Antibody mutations against a Streptomyces ATP-binding protein

The target, an ATP-binding protein from Streptomyces: MSSATAPHRVSAAPSLAVTLENTPEAAAVARDVAGDFLKGLGPPPDRDASDAVVLIVSELVTNAVRHTLTRTCTLSLAAAPGTVTVAVSDASPRPPCERNPDVRGEGGGFGWPMVRRLAVSTSVETSAQGKTVTAVVAREGRRSA

The starting antibody Fv: VH: QVQLQESGPGLVKPSETLSLTCTVSGFPIGGYSWHWVRQAPGKGLEWLGVIIGTTLTLYNTPFTSRLTISVDTSKNQFSLKLSSVTAADTAVYYCARTRNGEFAHWGQGTLVTVSS VL: EIVLTQSPDFQSVTPKEKVTITCRASQSIGDDLHWYQQKPDQSPKLLIKHASELESGIPSRFSGSGSGTDFTLTINSLEAEDAATYYCQQGYVLPLTFGQGTKLEIK

Structure prediction before any mutation:
């Protein structure tokens, strides 16, 4: 009880929304924010789950920054019993695309298929005002087979 | 390249509010996690709280009723207010930034003395 | 809240000797343990991050090891400039917490 932070008013679970500028640093900033958000959960997700959240954040933000001419995107994080939800919104209605994993030589193995593999569910919602890509991640990591 | 500098009054009367500002240079304040840490004279380091992504504040339990951390993005500053101070709040106050839980960037610290 | 207990609280050491400081966490924190040096009237300075990663610009005589609950900072050949107070800090969960400090003095 006392080791837990006092409840943030009547909120059942912490959440966060941050506006990211469309810069080369956006994914790094997003990873840092996500890592810090996870440390504020009592308890934090296990290591595999935390890594999955950070990787998904990095991929979704990279996609939003790459595929839009808008100046910003929004990263949203929300915790619930057993899950963490990652959402990235921008003003582009274009859905995410699979990247060719052998093109880069750096983070090139990650993309939408990786997000779908790491998340328990994913969705894309589009409208005239833009697009939101959502991934839900379990807070308990998965044992490697 | 990232520089943090604390400013504010060095003397505060008991029962009043301690107010400090951290000015961030060399990097926009949005999107990172910004902390206040203090150190009473001759004592160790005590984490006070954090603001994450300019919107989510989390405070160490002893301070939840007295502490407010806020951001002014137009000035690239974040601030500390600690109400109802006593002599026990006399300390050097540091602002700092974390990356994945470690403090690589600290301000120089500012001594605040609580005295009549 | 995770309590970090350092040992020793104080140590007087001859130059060029090897110094070992330990930090014990009240629960497992994986490798989310960081070490700082603080000289009088200065801000803490990050030395070692994530238990064993040397921060850029820190002399190689500093090293760290451990995981879980038991961590060690080692100074392999103490220099006069290493006289300072050393703190461990866990970055695993909020509230972030620090050890009580270990003061090193030169004989």
């Amino acid at each position: 009880m006392s080791s837990a932070t006092a409840p943030h008013r009547v909120s059942a679970a912490p959440s966060l929304a941050v506006t990211l500028e469309n810069t080369p640093e956006a994914a790094a900033v997003a990873r840092d924010v996500a890592g810090d958000f996870l440390k504020g959960l009592g308890p934090p997700p296990d290591r595999d789950a935390s890594d999955a959240v950070v990787l998904i954040v990095s991929e979704l933000v990279t996609n939003a920054v790459r595929h839009t001419l808008t100046r910003t995107c929004t990263l949203s994080l929300a915790a619930a019993p057993g899950t963490v939800t990652v959402a990235v919104s921008d003003a582009s209605p274009r859905p995410p695309c699979e990247r060719n994993p052998d093109v880069r030589g750096e983070g090139g193995g990650f993309g939408w298929p990786m997000v779908r593999r790491l998340a328990v569910s994913t969705s894309v919602e589009t409208s005239a005002q833009g697009k939101t890509v959502t991934a839900v991640v379990a807070r308990e990591g998965r044992r490697s087979a | 390249q990232v520089q943090l500098q604390e400013s504010g009054p060095g003397l505060v009367k008991p029962s009043e509010t301690l107010s400090l500002t951290c000015t961030v240079s060399g990097f926009p304040i949005g999107g990172y996690s910004w902390h206040w840490v203090r150190q009473a004279p001759g004592k160790g380091l005590e984490w006070l709280g954090v603001i994450i992504g300019t919107t989510l504040t989390l405070y160490n339990t002893p301070f939840t009723s007295r502490l407010t951390i806020s951001v002014d993005t137009s000035k690239n500053q974040f601030s500390l207010k600690l109400s109802s101070v006593t002599a026990a709040d006399t300390a050097v106050y540091y602002c700092a930034r974390t990356r994945n839980g470690e403090f690589a960037h600290w301000g120089q610290g500012t001594l605040v003395t609580v005295s009549s | 809240e995770i309590v970090l207990t350092q040992s020793p609280d104080f140590q007087s050491v001859t130059p060029k000797e090897k110094v070992t400081i330990t930090c014990r966490a009240s629960q497992s924190i994986g490798d989310d343990l960081h070490w700082y040096q603080q000289k009088p009237d200065q801000s803490p300075k990050l030395l070692i991050k994530h238990a064993s990663e040397l921060e850029s610009g820190i002399p190689s005589r500093f090293s760290g090891s451990g995981s879980g609950t038991d961590f060690t900072l080692t100074i392999n050949s103490l220099e006069a400039e290493d006289a300072a107070t050393y703190y461990c800090q866990q970055g695993y969960v909020l509230p972030l917490t620090f050890g009580q400090g270990t003061k090193l003095e030169i004989k």

The site spans a helical face (V29, D32, V33, D36, F37, K39, G40), a neighboring strand carrying L16 and V18, the loop prolines P14 and P44, and helical R47. At the start, heavy-chain S33 hydrogen-bonds to target D36, while heavy-chain Y32, I52 and L56 rest against V29, D36 and the L16/F37 pair, respectively. Light-chain G91 and L94 hydrogen-bond through their backbones to K39, and light-chain D31 forms a salt bridge with R47.

Numbering is sequential along each chain, and residues without a chain label belong to the target. All structures and outcomes here are computed from models of the interface rather than measured. Each round mutates the best design so far, called the reference.

1. Problem: What does heavy-chain I52L + light-chain L94Y do? Solution: The variant is predicted to bind far more weakly. The leucine keeps D36 and adds L16, while the tyrosine preserves the backbone bond to K39 and the packing against K39 and G40. These contacts do not explain the loss, and neither mutation is kept.

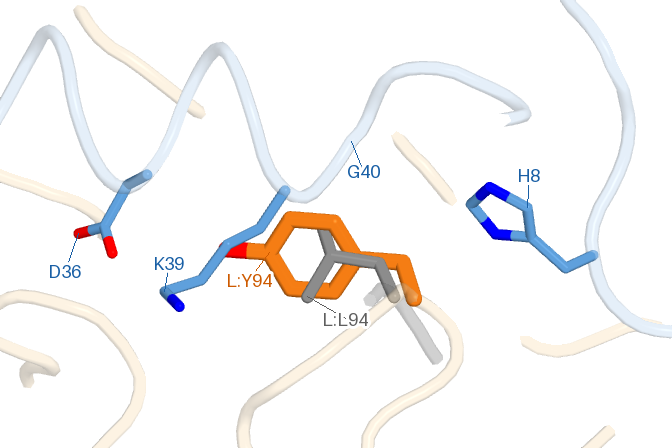
Light-chain L94Y near D36, K39 and G40, with the old side chain gray, the new one orange and target residues blue. The close-ups each come from a single predicted structure, whose polar contacts are dashed; the text counts only contacts that most of the models share.

2. Problem: How does light-chain Y92V fare? Solution: It is a poorer predicted binder and is dropped. In CDR-L3, tyrosine grazes K39 and P44, whereas valine reaches only K39, a small difference that leaves the cause uncertain.

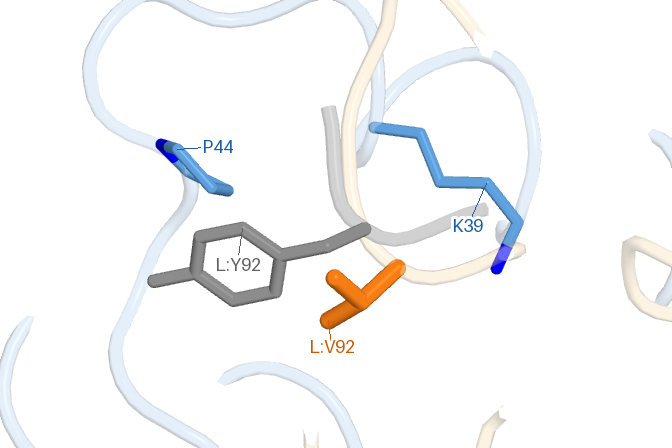
Light-chain Y92V beside K39 and P44.

3. Problem: What follows from heavy-chain Y32F + light-chain Y92W? Solution: Predicted binding weakens, so the reference stays. Phenylalanine keeps V29 and adds D32, and tryptophan trades faint contact with K39 and P44 for packing against R47. More contact need not mean a better interface.

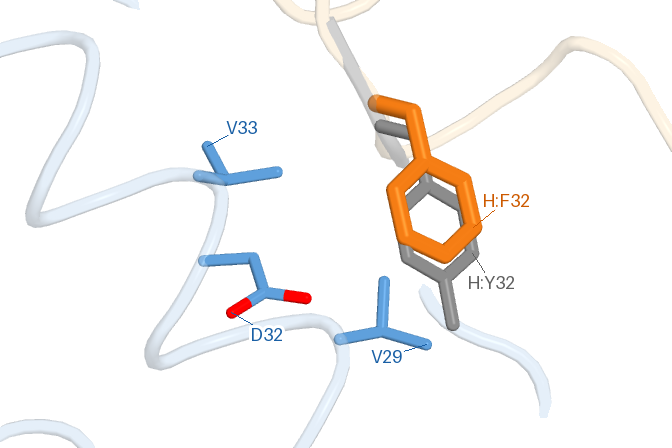
Heavy-chain Y32F with V29, D32 and V33.

4. Problem: What is the effect of heavy-chain G53R? Solution: The result is a far poorer predicted binder and is discarded. This CDR-H2 glycine skims L16, A17 and V18; with arginine, the complex cannot be placed reliably. A long, charged side chain probably lacks room against the strand.

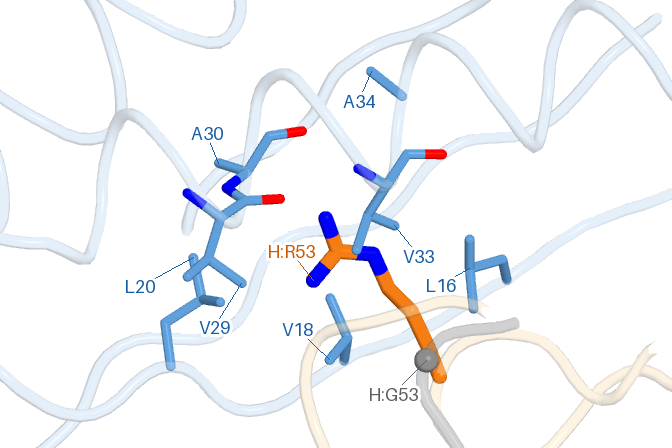
Heavy-chain G53R laid onto the reference pose, near L16, V18 and V33.

5. Problem: How does heavy-chain G31T + light-chain V93T compare? Solution: It is predicted to bind more tightly and becomes the reference. The CDR-H1 threonine rests on V29, which glycine only brushes. The CDR-L3 threonine, shaped like valine but bearing a hydroxyl, keeps P44 and adds a hydrogen bond to the K39 backbone. Elsewhere, heavy-chain T98 gains a bond to D36, although light-chain L94 loses its packing against K39. Either mutation, or both, could supply the gain.

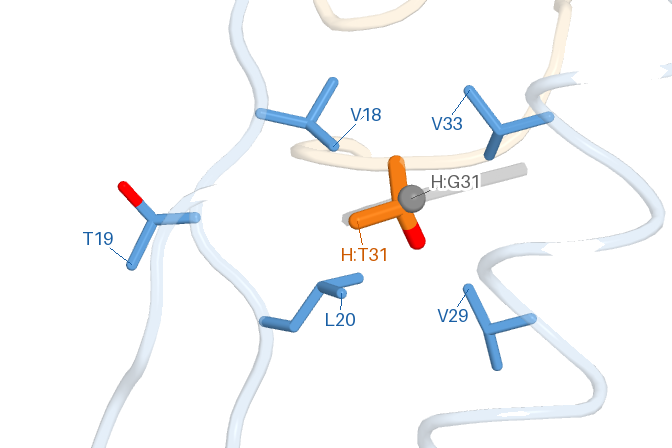
Heavy-chain G31T with V18, V29 and V33.

6. Problem: What happens with heavy-chain S33K? Solution: Binding is predicted to be far weaker, so serine stays. Its hydroxyl bonds to D36, while the lysine variant has no dependable modelled arrangement. Despite its complementary charge, lysine is probably too long for this spot.

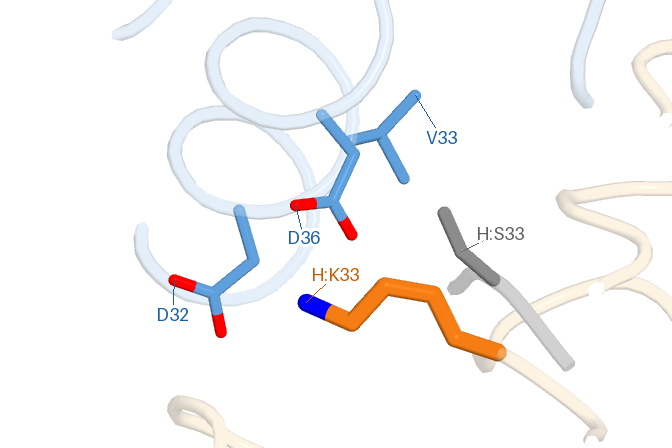
Heavy-chain S33K with D32, V33 and D36.

7. Problem: What does heavy-chain T98S do? Solution: It gives a better predicted binder and is carried forward. Both residues hydrogen-bond from CDR-H3 to D36, so the contacts leave the gain unexplained. Losing the methyl group may ease the fit.

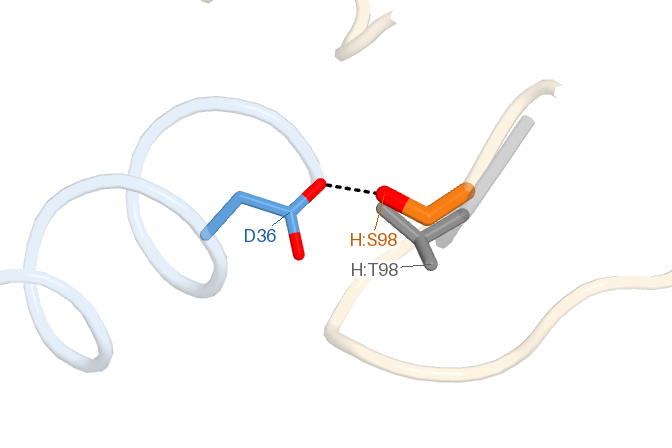
Heavy-chain T98S beside D36.

8. Problem: How does heavy-chain L58Y + light-chain L94Y fare? Solution: The pair is predicted to bind more tightly and joins the reference. Where leucine hardly reaches G40, heavy-chain Y58 lies against it and bonds to its backbone. Light-chain Y94 keeps the leucine's contacts, adding packing against K39 and a bond to the D36 backbone, while heavy-chain T31 eases off V29. Glycine leaves the helix backbone exposed, which plausibly suits flat rings tipped with hydroxyls.

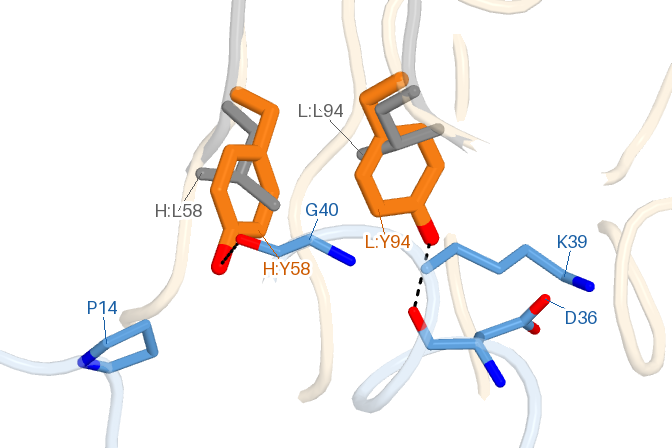
Heavy-chain L58Y + light-chain L94Y around P14, D36, K39 and G40.

9. Problem: What comes of heavy-chain I52L + T54V? Solution: Predicted binding is about the same, and the reference stands. Leucine adds F37 to isoleucine's contacts with L16 and D36, and neither residue at heavy-chain position 54 steadily touches the target. Both mutations from round 1 thus appear tolerable in other combinations, suggesting that context matters.

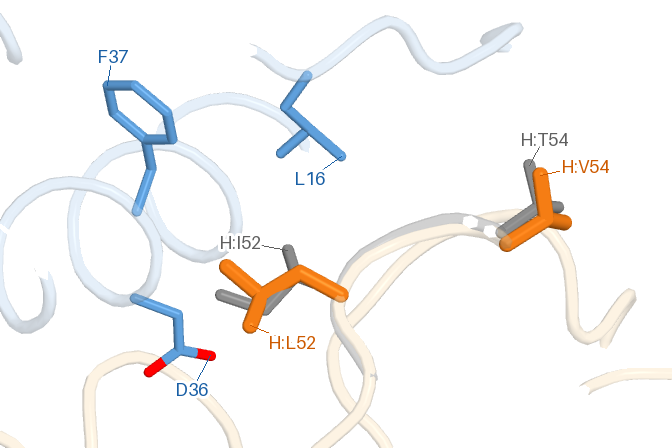
Heavy-chain I52L + T54V with L16, D36 and F37.

10. Problem: What is the effect of light-chain Y92K? Solution: Predicted binding is essentially unchanged, and tyrosine stays. Lysine gives up packing against P44 and only grazes K39, and light-chain T93 also loses P44. That packing seems dispensable here.

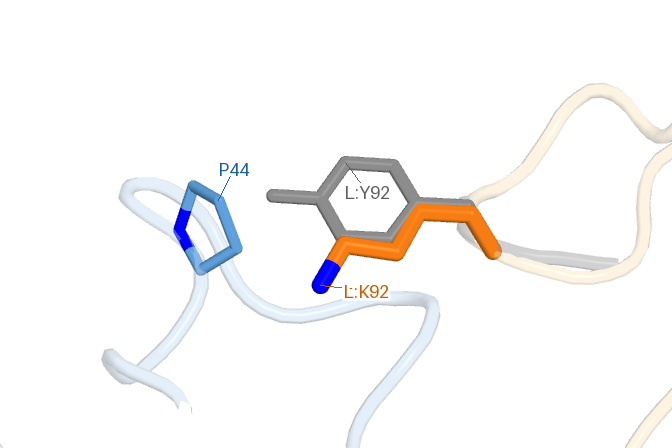
Light-chain Y92K beside P44.

11. Problem: How does the reversal light-chain T93V compare? Solution: It is a comparable predicted binder, so threonine remains. Valine keeps P44 but loses the bond to the K39 backbone. That bond apparently adds little, which hints that heavy-chain G31T matters more in round 5.

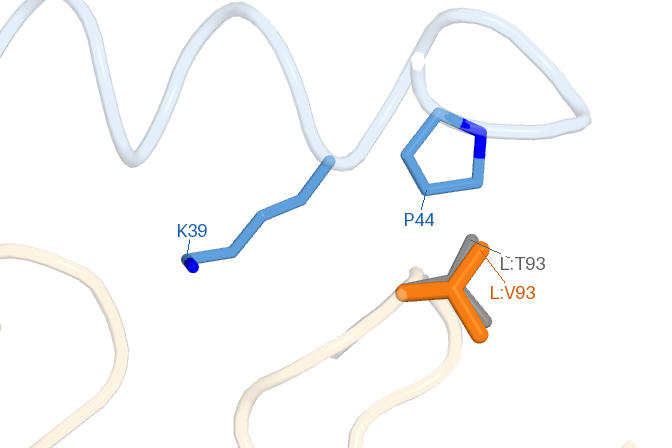
Light-chain T93V with K39 and P44.

12. Problem: What does the reversal heavy-chain Y58L do? Solution: The variant is predicted to bind more weakly and is set aside. Leucine touches V10 but loses the packing and hydrogen bond at G40, and light-chain Y94 loses its bond to D36. This single mutation shows that heavy-chain Y58 contributes, perhaps partly by steadying the other tyrosine.

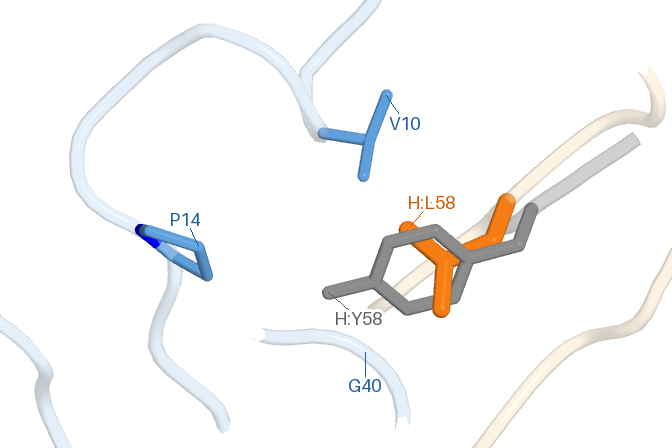
Heavy-chain Y58L with V10, P14 and G40.

13. Problem: What follows from heavy-chain T31G + L56A? Solution: A far poorer predicted binder results, and the reference holds. Heavy-chain position 31 makes only glancing contacts either way. Leucine, however, covers P14, L16 and F37, whereas alanine merely skims A13, S15 and L16. Heavy-chain Y58 also loses its bond to G40, though heavy-chain R99 gains a salt bridge with D32. Lost hydrophobic packing is the likeliest cause, but neither mutation is tested alone.

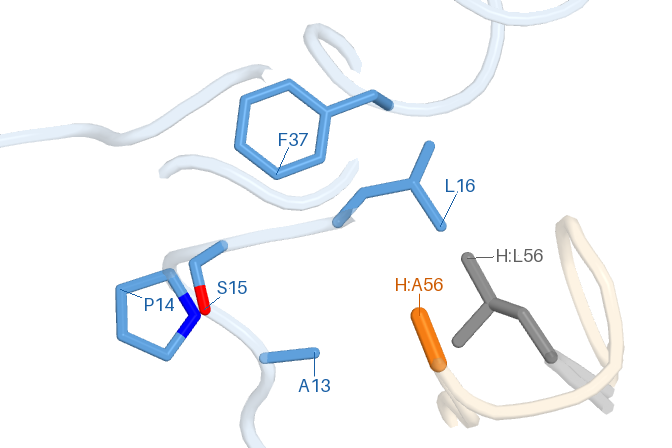
Heavy-chain L56A with P14, L16 and F37.

14. Problem: How does heavy-chain S33R + light-chain Y92I fare? Solution: It is predicted to bind far more weakly and is not kept. The original serine bonds to D36 and the tyrosine rests on P44, but the variant's placement is too uncertain to assign contacts. Given round 6, crowding by arginine is the main suspect.

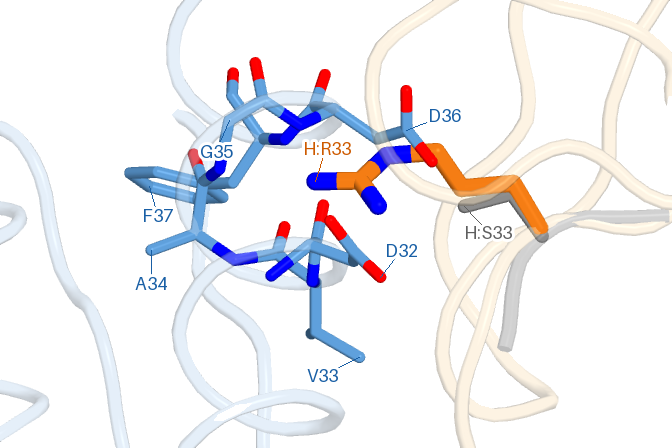
Heavy-chain S33R laid onto the reference pose, near D32, V33 and D36.

15. Problem: What happens with heavy-chain I52W + G53W? Solution: Predicted binding weakens sharply, leaving the reference in place. Isoleucine fits against L16 and D36, and glycine lies close to L16 and V18. With two tryptophans, no trustworthy complex emerges, probably because the rings overfill the space beside the helix and strand.

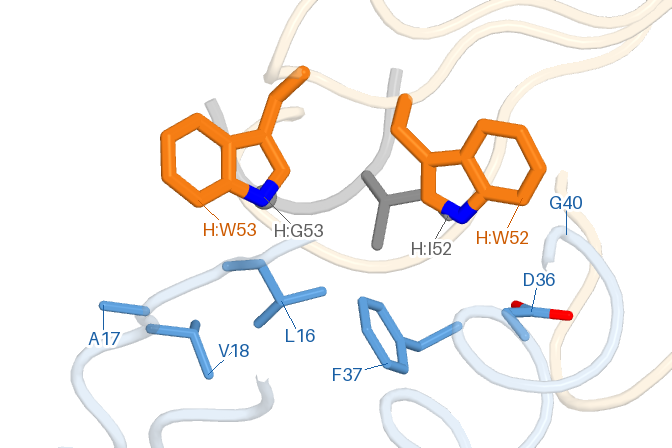
Heavy-chain I52W + G53W with L16, V18, D36 and F37.

The best design comes from round 8 and carries heavy-chain G31T + L58Y + T98S and light-chain V93T + L94Y. It is predicted to bind far more tightly than the start, with a confidently modelled interface.

Its sequence: VH: QVQLQESGPGLVKPSETLSLTCTVSGFPIGTYSWHWVRQAPGKGLEWLGVIIGTTLTYYNTPFTSRLTISVDTSKNQFSLKLSSVTAADTAVYYCARSRNGEFAHWGQGTLVTVSS VL: EIVLTQSPDFQSVTPKEKVTITCRASQSIGDDLHWYQQKPDQSPKLLIKHASELESGIPSRFSGSGSGTDFTLTINSLEAEDAATYYCQQGYTYPLTFGQGTKLEIK

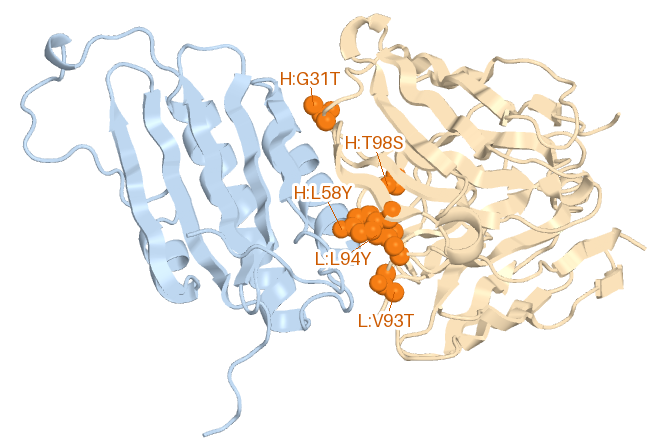
The final complex, with the target pale blue, the binder pale orange and side chains that differ from the start as orange spheres.

The predictions favor an interface centered on D36, K39 and G40. Small hydroxyl side chains suit D36, with serine preferred at heavy-chain positions 33 and 98. Tyrosine at heavy-chain 58, accompanied by another at light-chain 94, covers G40 and bonds to the helix backbone. Medium-sized hydrophobic residues at heavy-chain 52 and 56 suit the patch around L16 and F37. Threonine may help at heavy-chain 31, while light-chain 93 accepts threonine or valine.

The predictions disfavor long basic residues at heavy-chain 33, bulk at heavy-chain 53, valine at light-chain 92 and, probably, shortening heavy-chain L56. Near the center of this site, fit appears to matter more than opposite charge or added size.